A two-helix minibinder against a DUF4174 domain-containing protein

The starting design is a 67-residue minibinder that lays two helices and their connecting loop against a DUF4174 domain-containing protein from Rhodobacterales. All structures and binding outcomes here come from computational prediction, not measurement.

Target sequence: MRRVATLVTALTLAGVPLAADTFRDLPAGLAGLDAHRWQHRPVVLFAPSPDDPAYRAQMAALRSGGAGLAERDIVVLSDTAPDADGTLRARFAPEGFLAVLVGKDGGVKLRSEEPLALRTLFDTIDAMPMRRQEMRAP

Starting design: MTKAERELAELARGLAGMKANWKRQAARFRARGELRGKSKAEIEKEKREFIEVYLREYRKAEREKPE

On the binder's first helix, Arg24 and Arg28 form salt bridges with the target's Asp73, and Phe29 rests on target Glu134. The loop gathers around target Pro138. The second helix runs past the target's Gln133, Met130 and Pro129 to its Trp38. Every substitution below is in the binder, and each round builds on and is compared with the best design so far.

Round 1 combines R28H and E57Y, for a large predicted loss. Arg28 had bonded to the target's Asp73 and Ala70 backbone, while Glu57 lay against target Pro129 and Met130. Histidine is shorter than arginine and mostly uncharged, so it may fail to replace those bonds, but the variant has no reliable pose and neither substitution can be singled out.

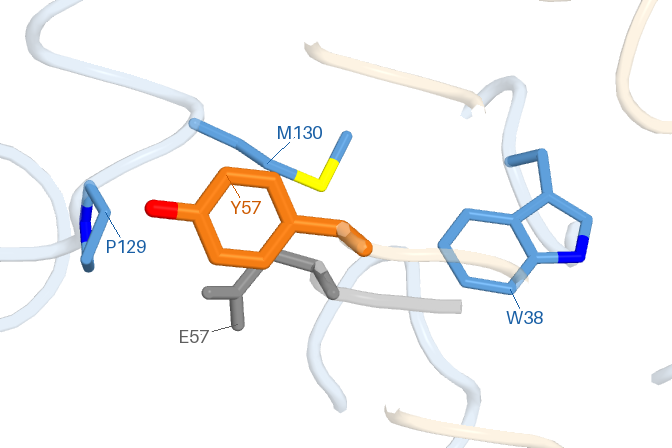
E57Y beside target Trp38, Pro129 and Met130, with the old side chain gray, the new one orange and target residues blue. In every panel, a dashed line is a polar contact in that particular model; a bond that most other predictions lack is treated as absent in the text.

Round 2, R24L with R28G, is expected to give a much weaker binder. It removes both salt bridges to target Asp73, along with hydrogen bonds to the target backbone at Gln39 and Ala70. Again the model cannot place the binder with confidence, which suggests that at least one arginine is an anchor.

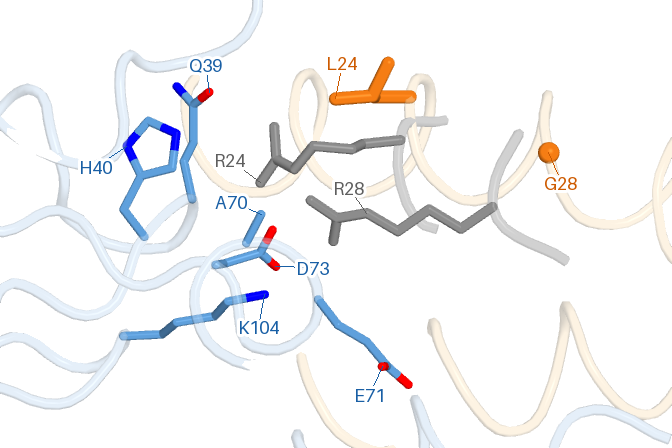
R24L and R28G laid onto the earlier design's pose, near target Gln39, Ala70, Asp73 and Lys104.

Round 3 tries E34K, which is predicted to be neutral. This loop residue shifts from target Ala137 to Pro138. Neither side chain forms a salt bridge, perhaps explaining why reversing the charge matters so little.

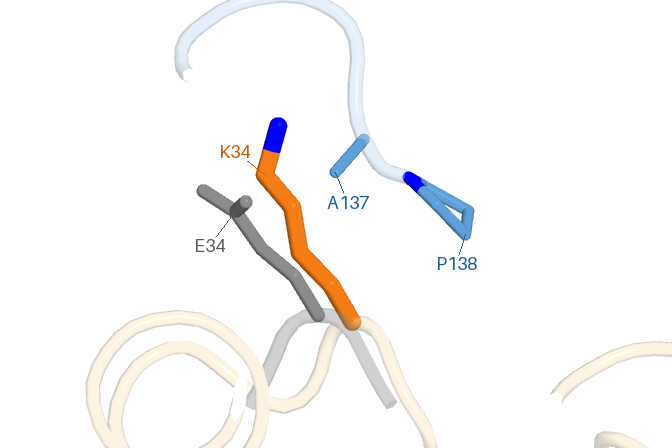
E34K beside target Ala137 and Pro138.

Round 4 makes F29Y, a large predicted gain that is carried forward. Phe29 only leaned on target Glu134, whereas Tyr29 hydrogen-bonds to the target's Arg136 backbone and packs against Pro138. Binder Gln25 also switches its hydrogen bond from Asp73 to the Glu134 backbone. The added hydroxyl probably helps secure the target's C-terminal tail while the ring supplies nonpolar surface.

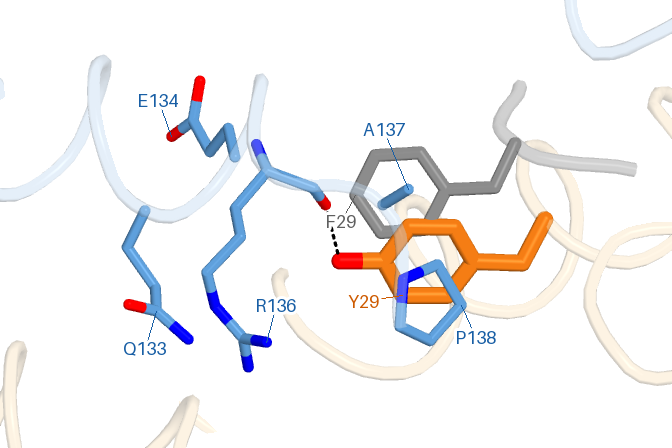
F29Y with target Glu134, Arg136, Pro138 and their neighbours.

In round 5, Y29L and Y58K together are predicted to destabilize the complex severely. Leu29 touches target Arg136 but cannot hydrogen-bond through its side chain, and binder residues 29, 34 and 35 all lose Pro138. Lys58 still meets target Trp38, though without an aromatic ring. Either change could be responsible.

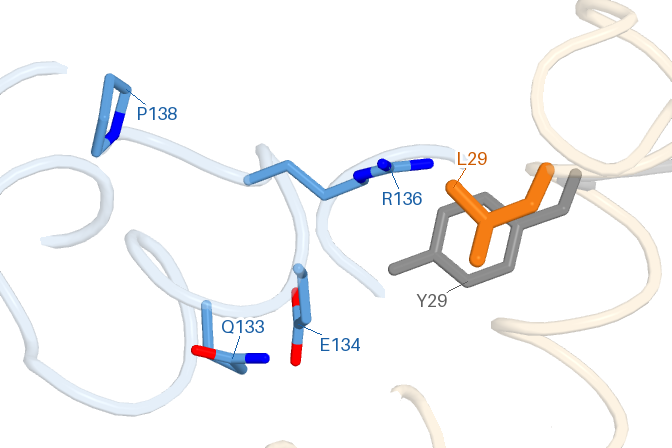
Y29L with target Gln133, Glu134, Arg136 and Pro138.

Round 6 tests E34Y and brings no predicted change. Glu34 touched only target Pro138, while the ring also covers Arg136 and Ala137. However, binder Tyr29 and Leu35 lose Pro138, and Tyr29 moves its hydrogen bond to the Gln133 backbone. The extra bulk seems to redistribute contacts with no net benefit.

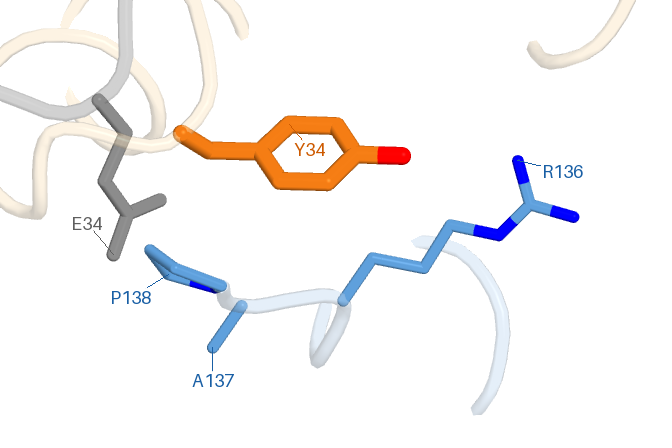
E34Y beside target Arg136, Ala137 and Pro138.

Round 7, E57N, is predicted to be strongly deleterious. Glu57 packed on the target's Pro129 and Met130, but the shorter asparagine touches Trp38 instead. Farther away, binder Tyr29 and Gln25 lose their hydrogen bonds to the target backbone. Leaving the Met130 surface may unsettle the wider interface.

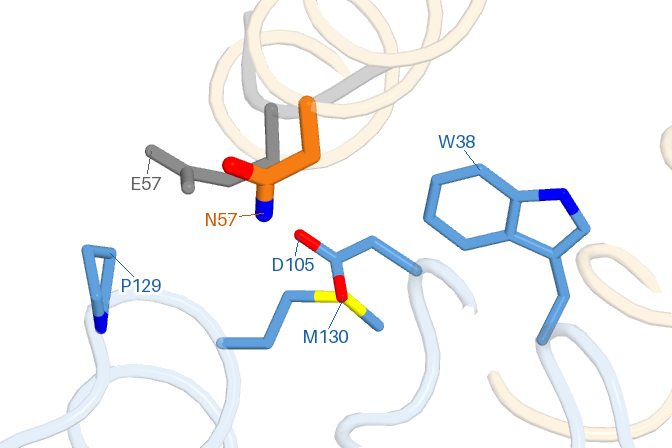
E57N among target Trp38, Asp105, Pro129 and Met130.

Round 8 introduces E46L, which is predicted to be beneficial and is kept. Near the start of the second helix, Glu46 formed a salt bridge with target Arg136 and touched Pro138. Leucine retains only the proline contact. A nonpolar side chain plausibly suits that ring better, and an exposed salt bridge can be worth little when water competes for both charges.

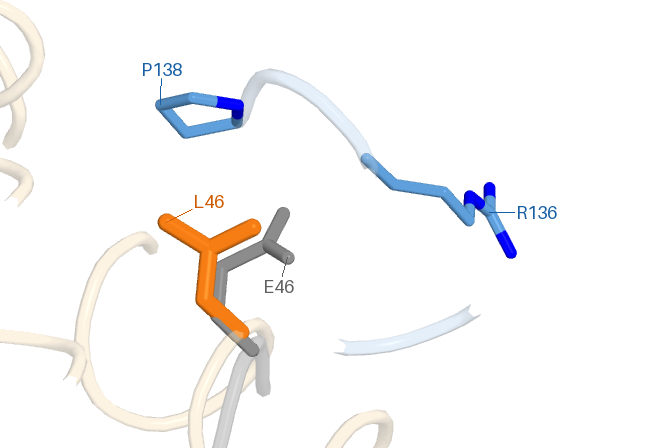
E46L beside target Arg136 and Pro138.

Round 9 pairs G14A with G17A, and the variant is expected to be a stronger binder, so both are retained. The two glycines on the first helix hardly reached the target. Now Ala14 packs against target Trp38, and Ala17 against Trp38 and Gln39, although binder Arg32 loses a salt bridge to Glu71. The methyl groups probably fill small gaps, and alanine also favors a helix more than glycine does. Their separate contributions are unknown.

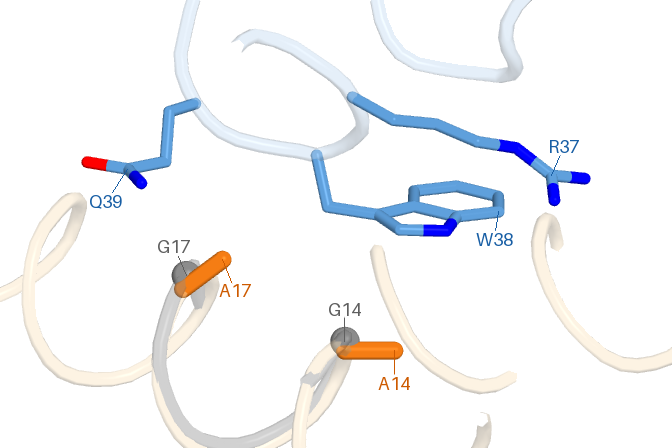
G14A and G17A facing target Arg37, Trp38 and Gln39.

Round 10 combines K47E and E57A, with a neutral predicted result. Position 47 has no lasting target contact in either form. Ala57 gives up target Pro129 but keeps Trp38 and Met130, while binder Val53 picks up Pro129. Unless the substitutions offset each other, position 57 does not need its charge, and staying against Met130, which asparagine failed to do, may matter more.

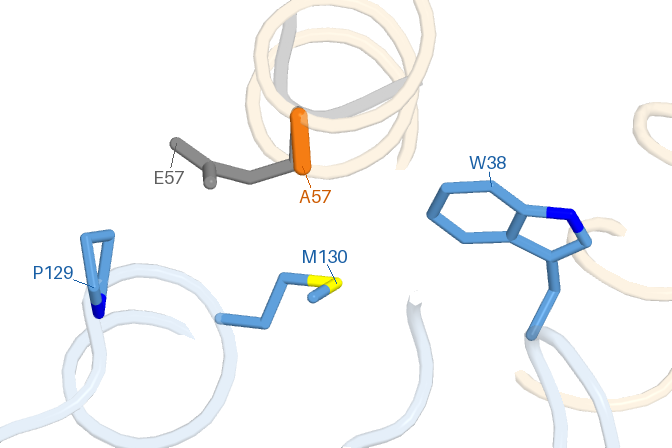
E57A with target Trp38, Pro129 and Met130.

Round 11, W22F with R48K, is expected to hurt. Neither position steadily touches the target before or after, so the contacts do not explain the loss. An effect on the binder's own fold is possible.

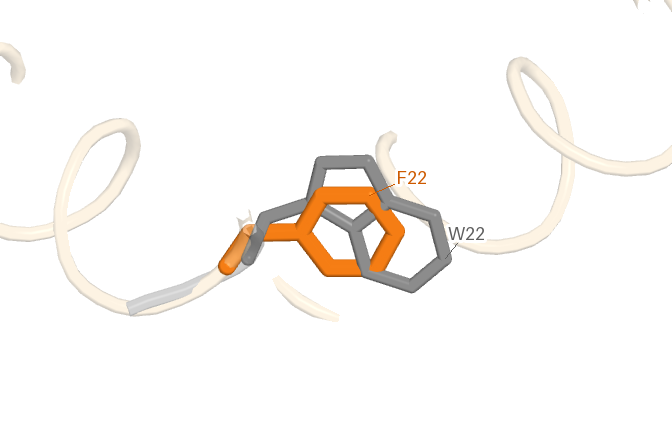
W22F, with no target residue close enough to draw.

In round 12, A14L and A17M produce a predicted loss. Leu14 and Met17 meet the same target residues as the alanines, Trp38 and Gln39, but neighbouring binder Met18 loses its contact with Trp38. Since the alanines outperform both the glycines and this larger pair, the space probably has room for only a little bulk at one or both positions.

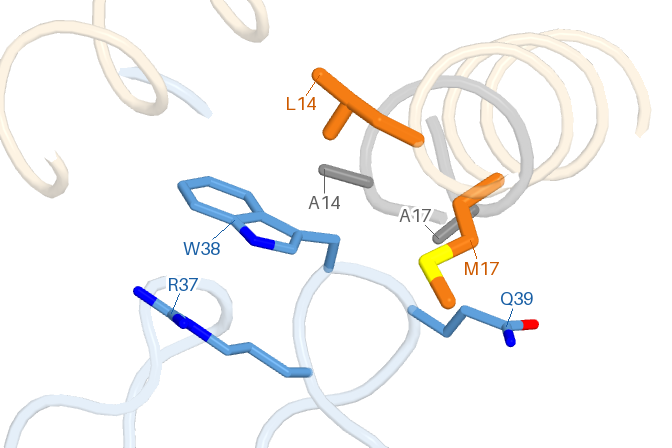
A14L and A17M facing target Arg37, Trp38 and Gln39.

Round 13 makes R56E, which is predicted neither to help nor to hurt. This second-helix position has no regular target contact with either charge, consistent with its tolerance.

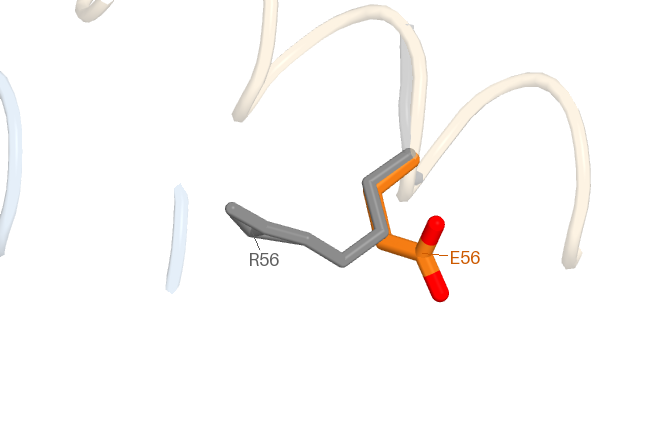
R56E, with no target residue within drawing range.

Round 14 tests R48K alone, and predicted binding is essentially unchanged. Neither side chain holds a contact with the target. This points to W22F as the likelier cause of the loss in round 11, perhaps because the larger Trp22 supports the binder's structure.

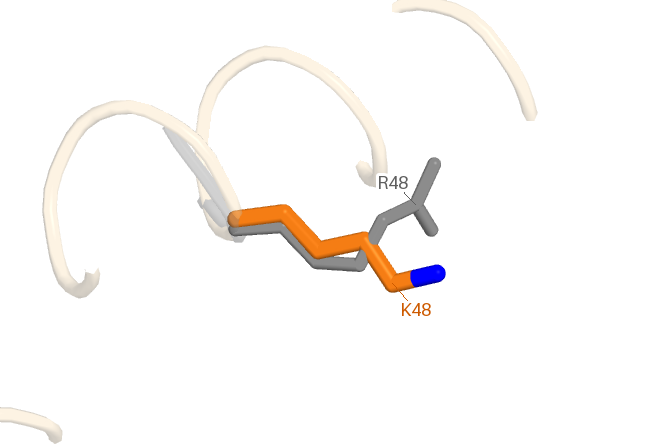
R48K, with no target residue near enough to show.

Round 15 joins R28Q and Y29M, which are predicted to destabilize the complex. Gln28 keeps none of the arginine's contacts with target Ala70, Glu71 and Asp73. Met29 still packs on Pro138 but lacks the hydrogen bond to the Arg136 backbone, and binder Asn21 loses its bond to target Lys104. The pair seems to weaken two attachment points, though their shares cannot be separated.

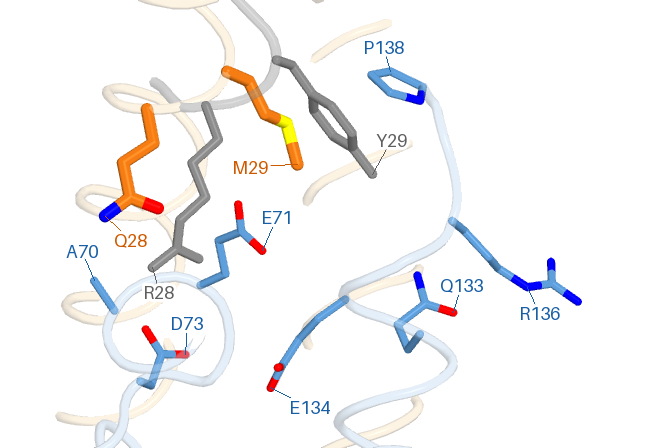
R28Q and Y29M with target Ala70, Asp73, Arg136, Pro138 and nearby residues.

Round 16 tries V53T, for no appreciable predicted gain or loss. Valine packed against target Met130 and Gln133. The similarly sized threonine loses Met130 but adds a hydrogen bond to Gln133, apparently an even trade.

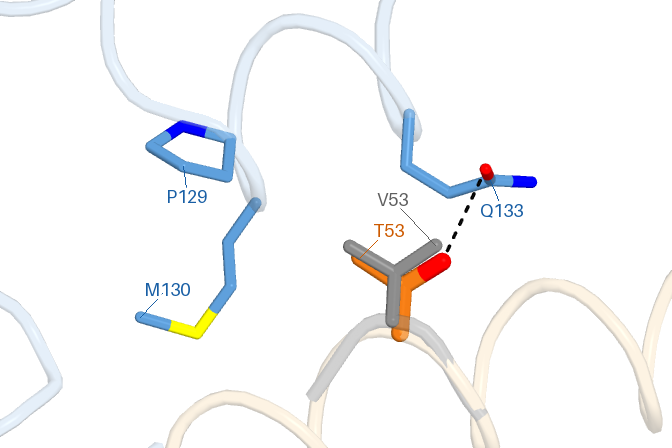
V53T beside target Pro129, Met130 and Gln133.

Round 17, E49Q, is predicted to be neutral. Both side chains only graze target Gln133, so removing the charge probably disturbs little.

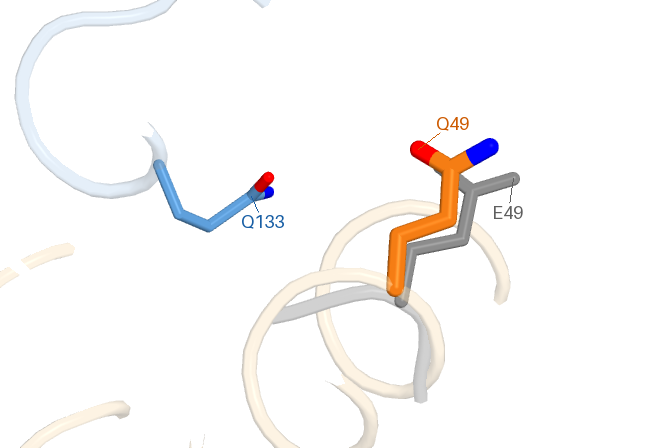
E49Q near target Gln133.

The best design overall comes from round 9 and carries G14A, G17A, F29Y and E46L. Its interface is modelled with confidence, and it is expected to be a much stronger binder than the starting design.

Final design: MTKAERELAELARALAAMKANWKRQAARYRARGELRGKSKAEIEKLKREFIEVYLREYRKAEREKPE

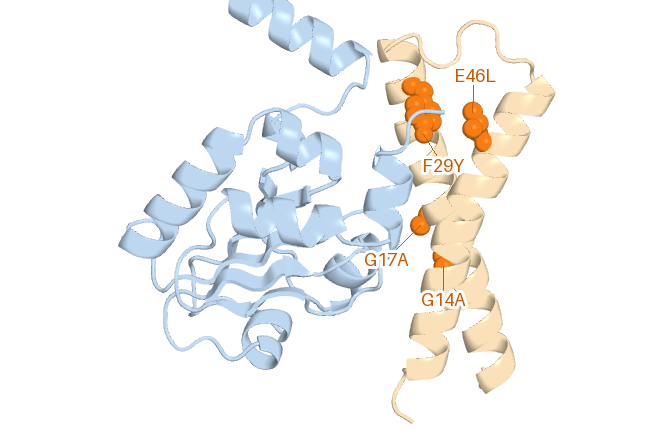
The final complex, with the target pale blue, the binder pale orange and side chains that differ from the start as orange spheres.

For this target, the predictions favor a binder that holds the area around Asp73, the tail around Pro138 and the surface spanning Trp38 and Met130. Facing Asp73, they favor arginines at binder positions 24 and 28, which supply both positive charge and hydrogen bonds to the target backbone. Every variant lacking Arg28 is predicted to be weaker, although each also carries a second substitution. At the tail, the clearest preferences are Tyr29, with its ring and hydroxyl, and nonpolar Leu46 against Pro138.

Around target Trp38, the predictions favor small alanines at binder positions 14 and 17, alongside the packing provided by Met18, Tyr58 and Ala61. Position 57 appears to need a side chain that stays against Met130, as glutamate and alanine do. Positions 34, 47, 48, 49, 53 and 56 tolerate the substitutions tried, with no predicted benefit. The predictions argue against asparagine at 57, enlarging both alanines, and giving up the Asp73 salt bridges or Tyr29. They also suggest keeping Trp22, even though it makes no sustained contact with the target.